Target, mitochondrial glutaredoxin-related protein 5 from Tylenchina: MLKSKLFSSSFIASITHKKSNFNFFHCSGRLLLEDVLKERIENFVKSAPVTVFMKGTQTEPMCGFSRNVKLILDLHRIPFKDFNVLEDEKIREGIKEFSDWPTIPQVYVNGKFVGGADIFMQMHKDGEIHKFFDAEGIPSRFSDKFEKTEG

Starting minibinder: MSIENMTKEQLIEEYKLLVRDYDEVEYSLEHDAGDDPEWREFLNELREQISERMIEVIEQLAQ

The binder has 63 residues, so any higher residue number belongs to the target. The site is a helical stretch from Gly64 to Leu75, together with loop residue Arg77, Met121 and His124 on another helix, and a loop around Arg141. The binder's first helix faces the charged Arg67, Lys70, Asp74 and Arg77, while its second lays Trp39, Phe42 and Leu46 on a greasier patch.

Every structure and outcome here is computed by comparing predicted complexes, and none is measured. Each trial modifies the baseline, meaning the best design up to that point.

Trial 1 puts tyrosine in place of the binder's Arg20, which forms a salt bridge with the target's Asp74 while sitting near the like-charged Lys70. Predicted binding drops sharply. The model cannot place the variant with confidence, which suggests that pairing with Asp74 is worth more than relief from Lys70. The baseline stays.

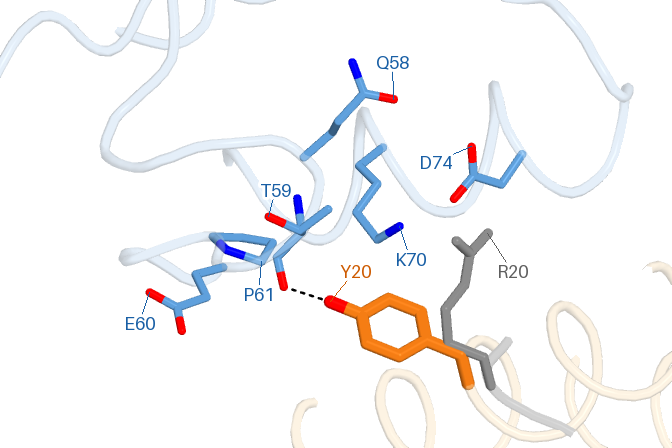
Tyrosine in place of Arg20, with the old side chain gray, the new one orange and target residues, including Lys70 and Asp74, blue. Throughout, dashed lines are the polar contacts of just the one model drawn; a bond that most other predictions lack is treated as absent in the text.

Trial 2 puts serine in place of Glu45, which has no lasting target contact, and isoleucine in place of Leu46, which rests on Leu71 and His124. Grafting these onto the baseline greatly improves its predicted grip. Ser45 hydrogen-bonds to His124 as Gln49 lets go of it, Ile46 keeps only the His124 contact, and Glu24 now packs against Arg67. A small hydroxyl beside a branched hydrocarbon may fit the histidine better, though neither swap can be credited alone. Both carry forward.

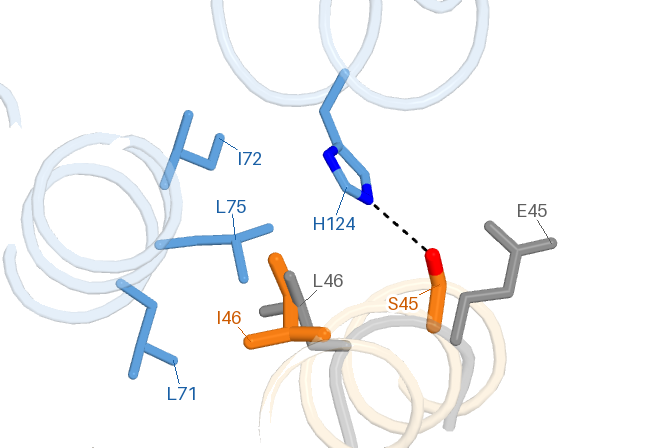
Serine in place of Glu45 and isoleucine in place of Leu46, with the target's Leu71, Ile72, Leu75 and His124.

Trial 3 puts glutamate in place of Ile46, which lies against His124, and valine in place of Gln49, now resting on Leu75. This yields a binder predicted to grip far less firmly than the baseline. No reliable pose emerges. Burying a carboxylate near leucines is probably costly, and valine may be too short to reach Leu75.

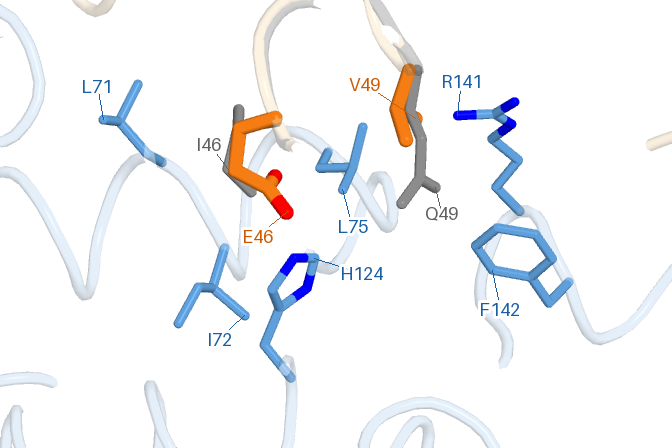
Glutamate in place of Ile46 and valine in place of Gln49, overlaid on the earlier pose near the target's Leu75 and His124.

Trial 4 puts glutamine in place of Ser28, which only grazes Arg67 and Asn68. The swap likely disfavors complex formation, and strongly. Gln28 leans on Arg67 and the binder shifts: Glu24 loses Arg67, Glu14 trades Arg77 for Arg141, and Leu18 also meets Arg141. There seems to be little room for a longer side chain here.

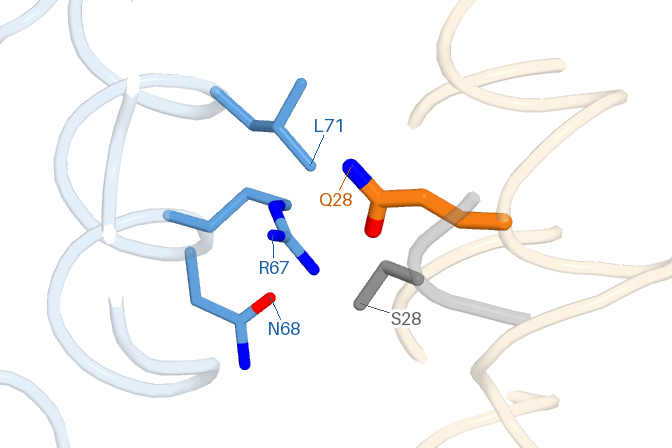
Glutamine in place of Ser28, with the target's Arg67, Asn68 and Leu71.

Trial 5 puts lysine in place of both Arg20, near Lys70, and Glu24, which pairs with Arg67 and touches Lys70 and Leu71. Binding falls steeply, per the model. The placement becomes uncertain. Reversing the charge at 24 beside two basic target residues is the obvious suspect, but the swap at 20 may contribute.

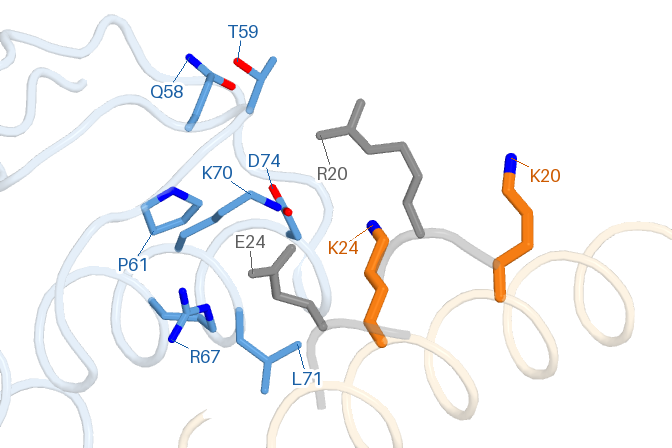
Lysine in place of Arg20 and Glu24, with the target's Arg67, Lys70, Leu71 and Asp74.

Trial 6 puts aspartate in place of that same Glu24, with its Arg67 salt bridge and its packing on Arg67, Lys70 and Leu71. Adding this to the baseline improves the modelled grip. Asp24 gives up those contacts and forms a salt bridge with Lys70, despite coming close to Asp74. The shorter acid may be better placed to offset Lys70, which also sits near the binder's Arg20. Asp24 joins Ser45 and Ile46 in the baseline.

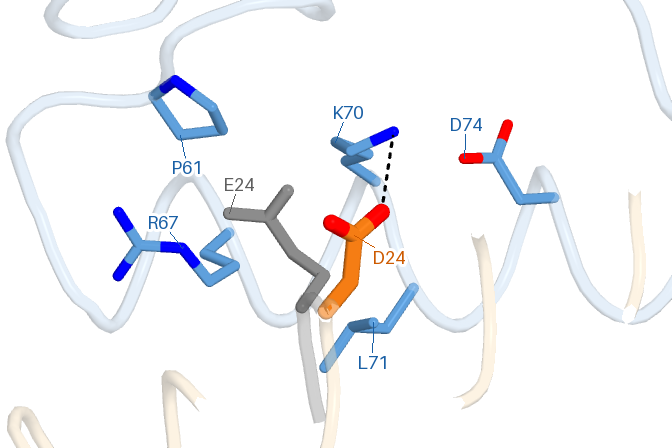
Aspartate in place of Glu24, with the target's Arg67, Lys70, Leu71 and Asp74.

Trial 7 puts tyrosine in place of Ser2, a loop residue brushing Asp144 and Glu147, and asparagine in place of Asp32, which sits on Gly64 and pairs with Arg67. The resulting binder is expected to hold less firmly. Tyr2 packs on Glu147 and Lys148, while Asn32 keeps Gly64 but offers Arg67 only a hydrogen bond. The lost charge pair plausibly outweighs the new peripheral packing, though the swaps are not separated.

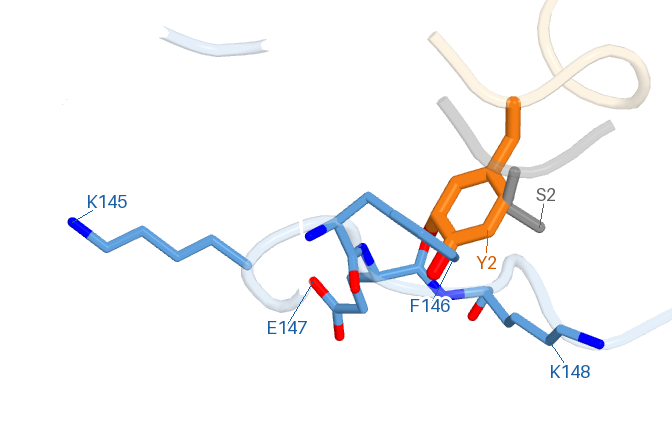
Tyrosine in place of Ser2, with the target's Glu147 and Lys148.

Trial 8 puts isoleucine in place of Tyr27, which lies along Arg67, and glutamate in place of Arg53, which packs on Arg141 despite their shared charge. The pair likely works heavily against complex formation. Ile27 still touches Arg67, Glu53 bridges to Arg141, and new contacts appear at binder positions 20, 28 and 38. However, Trp39 loses Gly64 and its hydrogen bond to Asn68, and Phe42 loses Asn68 too. A new salt bridge apparently cannot pay for unsettling these aromatics.

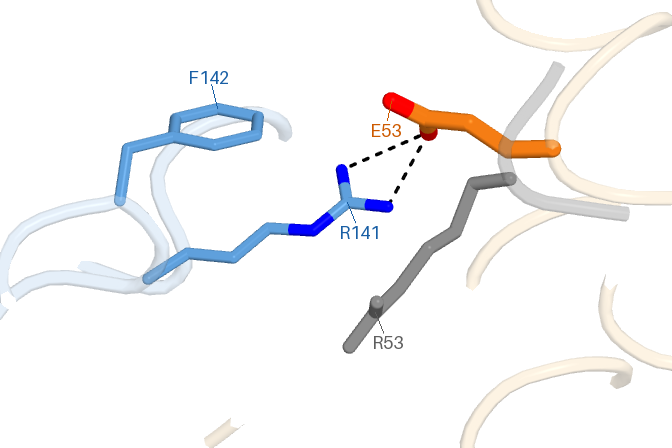
Glutamate in place of Arg53, with the target's Arg141 and Phe142.

Trial 9 puts phenylalanine in place of Tyr27, Arg67's packing partner, and valine in place of Ser45, which hydrogen-bonds to His124. Computed binding drops a long way. There is no trustworthy pose to inspect. Each swap removes a hydroxyl, and the one at 45 had an identifiable partner, so its loss is the likelier cause.

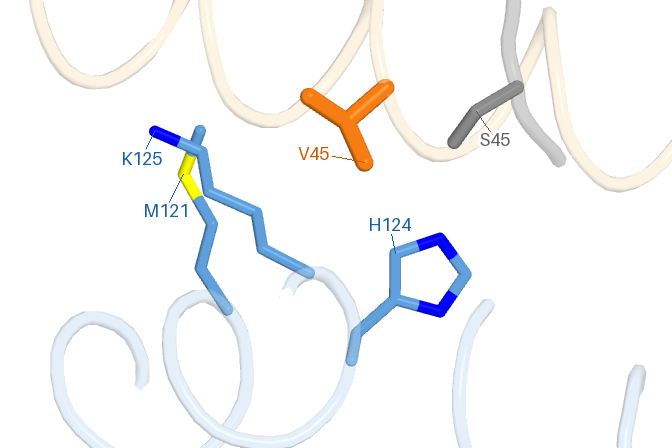
Valine in place of Ser45, with the target's Met121, His124 and Lys125.

Trial 10 revisits those contacts with Arg67 and His124, putting arginine in place of Tyr27 and aspartate in place of Ser45. Grafting them on loosens the predicted grip. Asp45 preserves the hydrogen bond to His124, but Arg27 sets a positive charge beside Arg67. Repulsion where there had been packing could explain the decline.

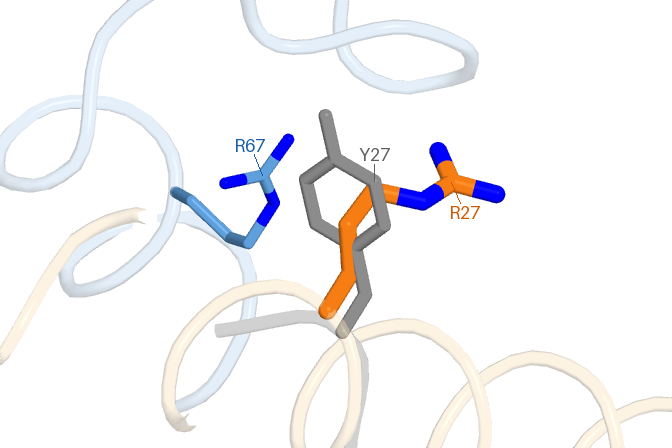
Arginine in place of Tyr27, with the target's Arg67.

Trial 11 puts lysine in place of Glu14 and methionine in place of Asp32, the salt-bridge partners of Arg77 and Arg67 respectively. This gives a binder modelled to grip much less firmly. It finds no dependable position, probably because charge pairs are lost at both ends of the first helix and Lys14 would repel Arg77.

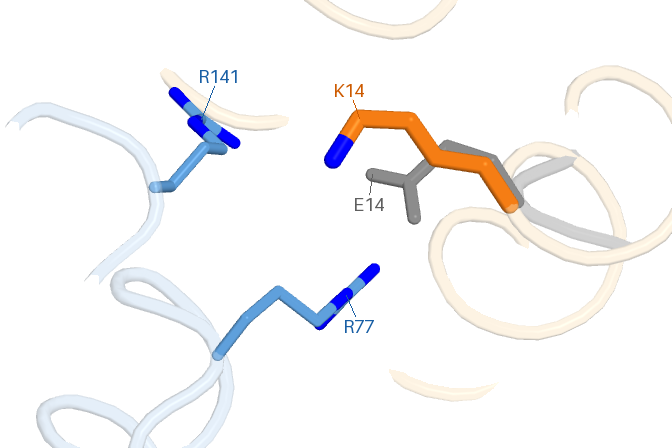
Lysine in place of Glu14, overlaid on the earlier pose with the target's Arg77 and Arg141.

Trial 12 puts tyrosine in place of Asp21, which pairs with Arg77 while lying near Asp74, and proline in place of Leu43, which skims Asn68 and Leu71. Together they likely disfavor the complex. Tyr21 packs on Asp74 without the Arg77 bridge, Pro43 makes no consistent contact, and Trp39 leaves Asn68, although Ile46 gains Leu71. Either the lost charge or a proline distorting the second helix could be responsible.

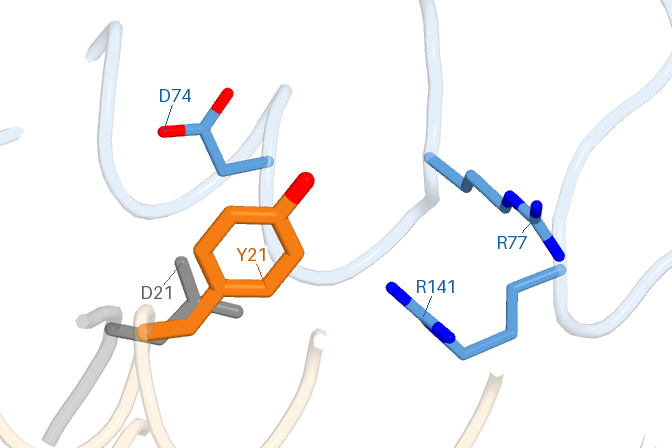
Tyrosine in place of Asp21, with the target's Asp74, Arg77 and Arg141.

Trial 13 puts isoleucine in place of Val25, which sits against Leu71. Predicted binding falls markedly. Although larger, Ile25 hardly meets Leu71, and Trp39 loses Phe65 while Ile46 picks up Leu75. One extra carbon may be enough to change how both helices seat.

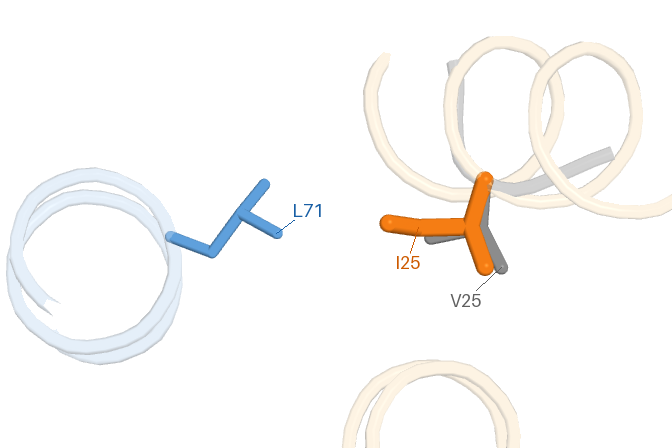
Isoleucine in place of Val25 beside the target's Leu71, with the old binder overlaid on the new pose.

Trial 14 puts tyrosine in place of Met1, which lightly touches Ser140, Arg141, Asp144 and Glu147. On the baseline, this loosens the computed grip considerably. Tyr1 settles on Pro139, while Leu17 leaves Arg77 and Trp39 loses its hydrogen bond to Asn68. The contacts do not make clear why a terminal swap should reach so far.

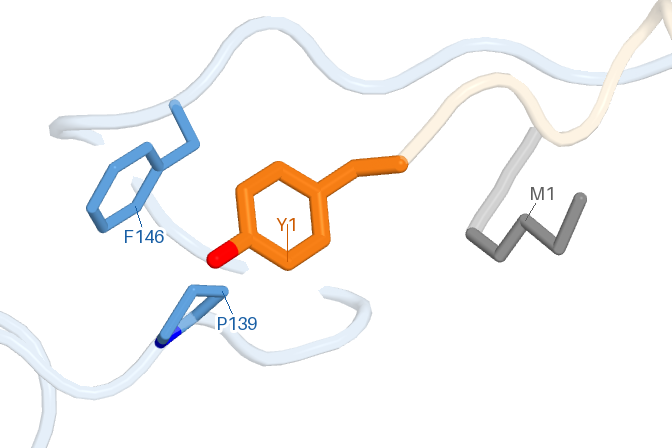
Tyrosine in place of Met1 near the target's Pro139 and Phe146, with the old binder overlaid on the new pose.

Trial 15 puts alanine in place of Leu17, which packs on Arg77, and phenylalanine in place of Trp39, which covers Gly64, Phe65 and Asn68 and hydrogen-bonds to the last. The variant is predicted to hold far less firmly than the baseline. Ala17 no longer reaches the target. Phe39 covers the same three residues but lacks the indole NH for the hydrogen bond. Either loss, or both, may matter.

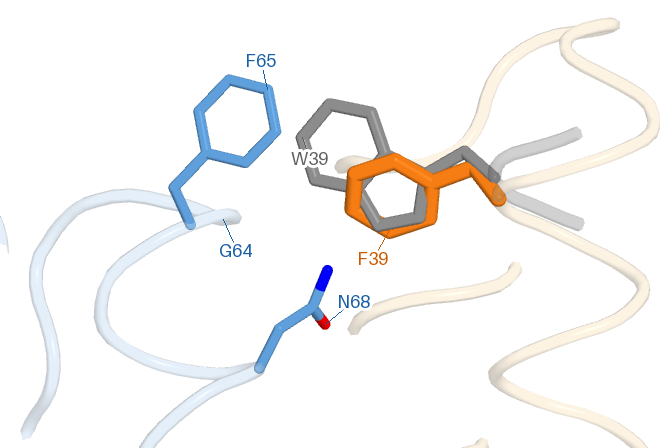
Phenylalanine in place of Trp39, with the target's Gly64, Phe65 and Asn68.

Trial 16 puts tyrosine in place of Glu14, an acid paired with Arg77. This likely hinders complex formation severely. The model settles on no convincing pose. Since this swap stands alone and adds no positive charge, it suggests that merely losing the acid is costly, though the ring's bulk may also count.

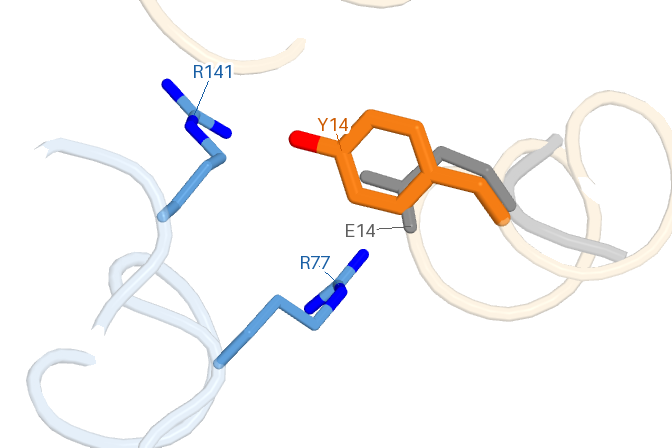
Tyrosine in place of Glu14, overlaid on the earlier pose with the target's Arg77 and Arg141.

Trial 17 puts tyrosine in place of Leu17, which rests against Arg77. Binding drops substantially in the model. Tyr17 finds no stable contact, and Asp21 abandons Arg77 to pair with Lys70 and press against Leu71 and Asp74. With alanine also failing to touch Arg77, a mid-sized aliphatic side chain seems to fit best.

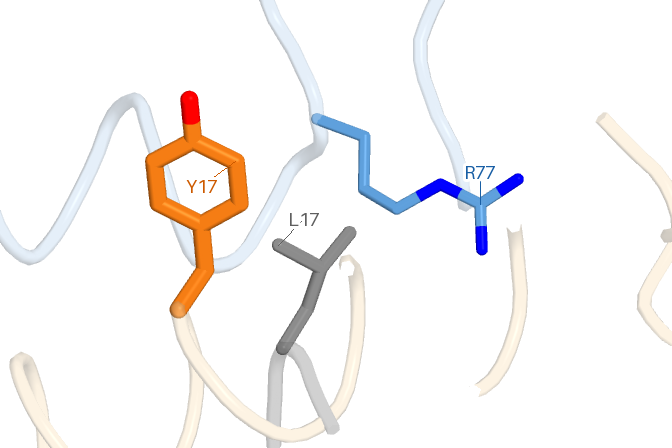
Tyrosine in place of Leu17, with the target's Arg77.

Trial 18 puts serine in place of Glu14, Arg77's partner, and lysine in place of Ser28, at the edge of Arg67 and Asn68. Adding both greatly weakens the expected grip. The pose is unresolved, but earlier single swaps suggest two causes: position 14 loses its acid, and position 28 gains length, this time with a positive charge near Arg67.

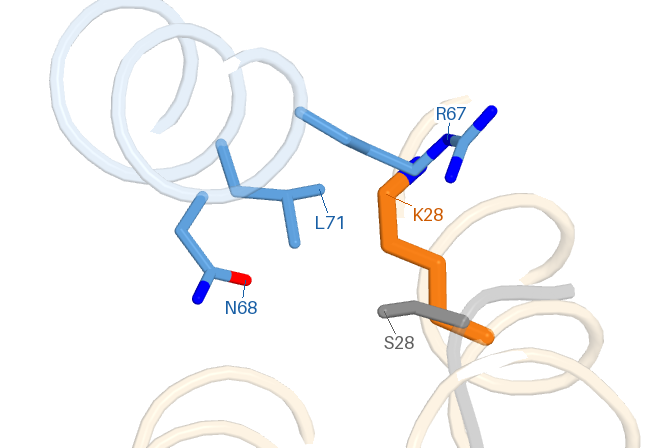
Lysine in place of Ser28, overlaid on the earlier pose with the target's Arg67, Asn68 and Leu71.

Trial 19 puts isoleucine in place of Arg20, which bridges to Asp74 while lying near Lys70 and Arg77. This yields a binder with a much weaker predicted hold. Ile20 just brushes Lys70, while Asp21 gains a salt bridge to Lys70 and Ser28 a hydrogen bond to Arg67. As with tyrosine, removing the repulsion apparently does not make up for losing the Asp74 pairing.

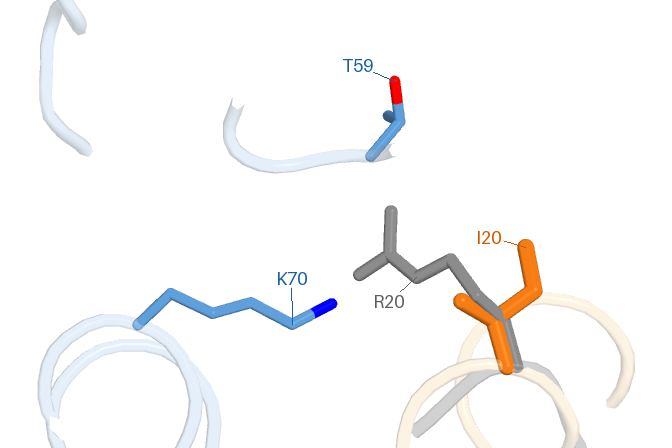
Isoleucine in place of Arg20 near the target's Thr59 and Lys70, with the old binder overlaid on the new pose.

The best design overall is the one from trial 6, with aspartate in place of Glu24, serine in place of Glu45 and isoleucine in place of Leu46. Its interface is modelled with confidence, and it is predicted to bind far better than the start.

Final sequence: MSIENMTKEQLIEEYKLLVRDYDDVEYSLEHDAGDDPEWREFLNSIREQISERMIEVIEQLAQ

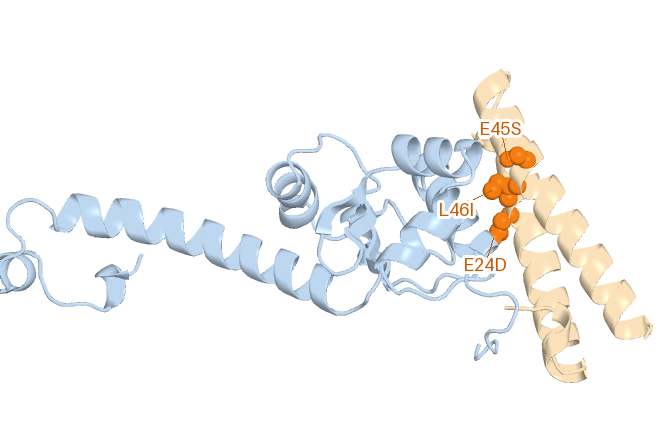
The whole final complex, with the target pale blue, the binder pale orange and the side chains that differ from the start as orange spheres.

For this target, the predictions favor a first helix that matches the charges opposite it: acids at binder positions 14 and 21 for Arg77, arginine at 20 for Asp74, a short acid at 24 for Lys70 and an acid at 32 for Arg67. Between these, they favor closely sized side chains, with Leu17 on Arg77, Val25 on Leu71, Tyr27 on Arg67 and a small residue at 28.

On the second helix, the favored arrangement has Trp39 covering Gly64 and Phe65 and hydrogen-bonding to Asn68, with a small polar residue at 45 and a hydrophobic one at 46 meeting His124. Phe42 lies across Asn68, Ile72, Met121 and His124, but is never varied. The evidence for positions 21, 27, 32, 39, 45 and 46 comes only from paired swaps, so it is less certain.

The predictions argue against extra bulk at 1, 17, 25 or 28, positive charges facing the target's Arg67, Lys70 or Arg77, and probably an acid at 46 or a proline within the second helix. They also caution against removing a like-charge neighbor at the cost of a salt bridge, or adding a contact that pulls Trp39 away from Asn68.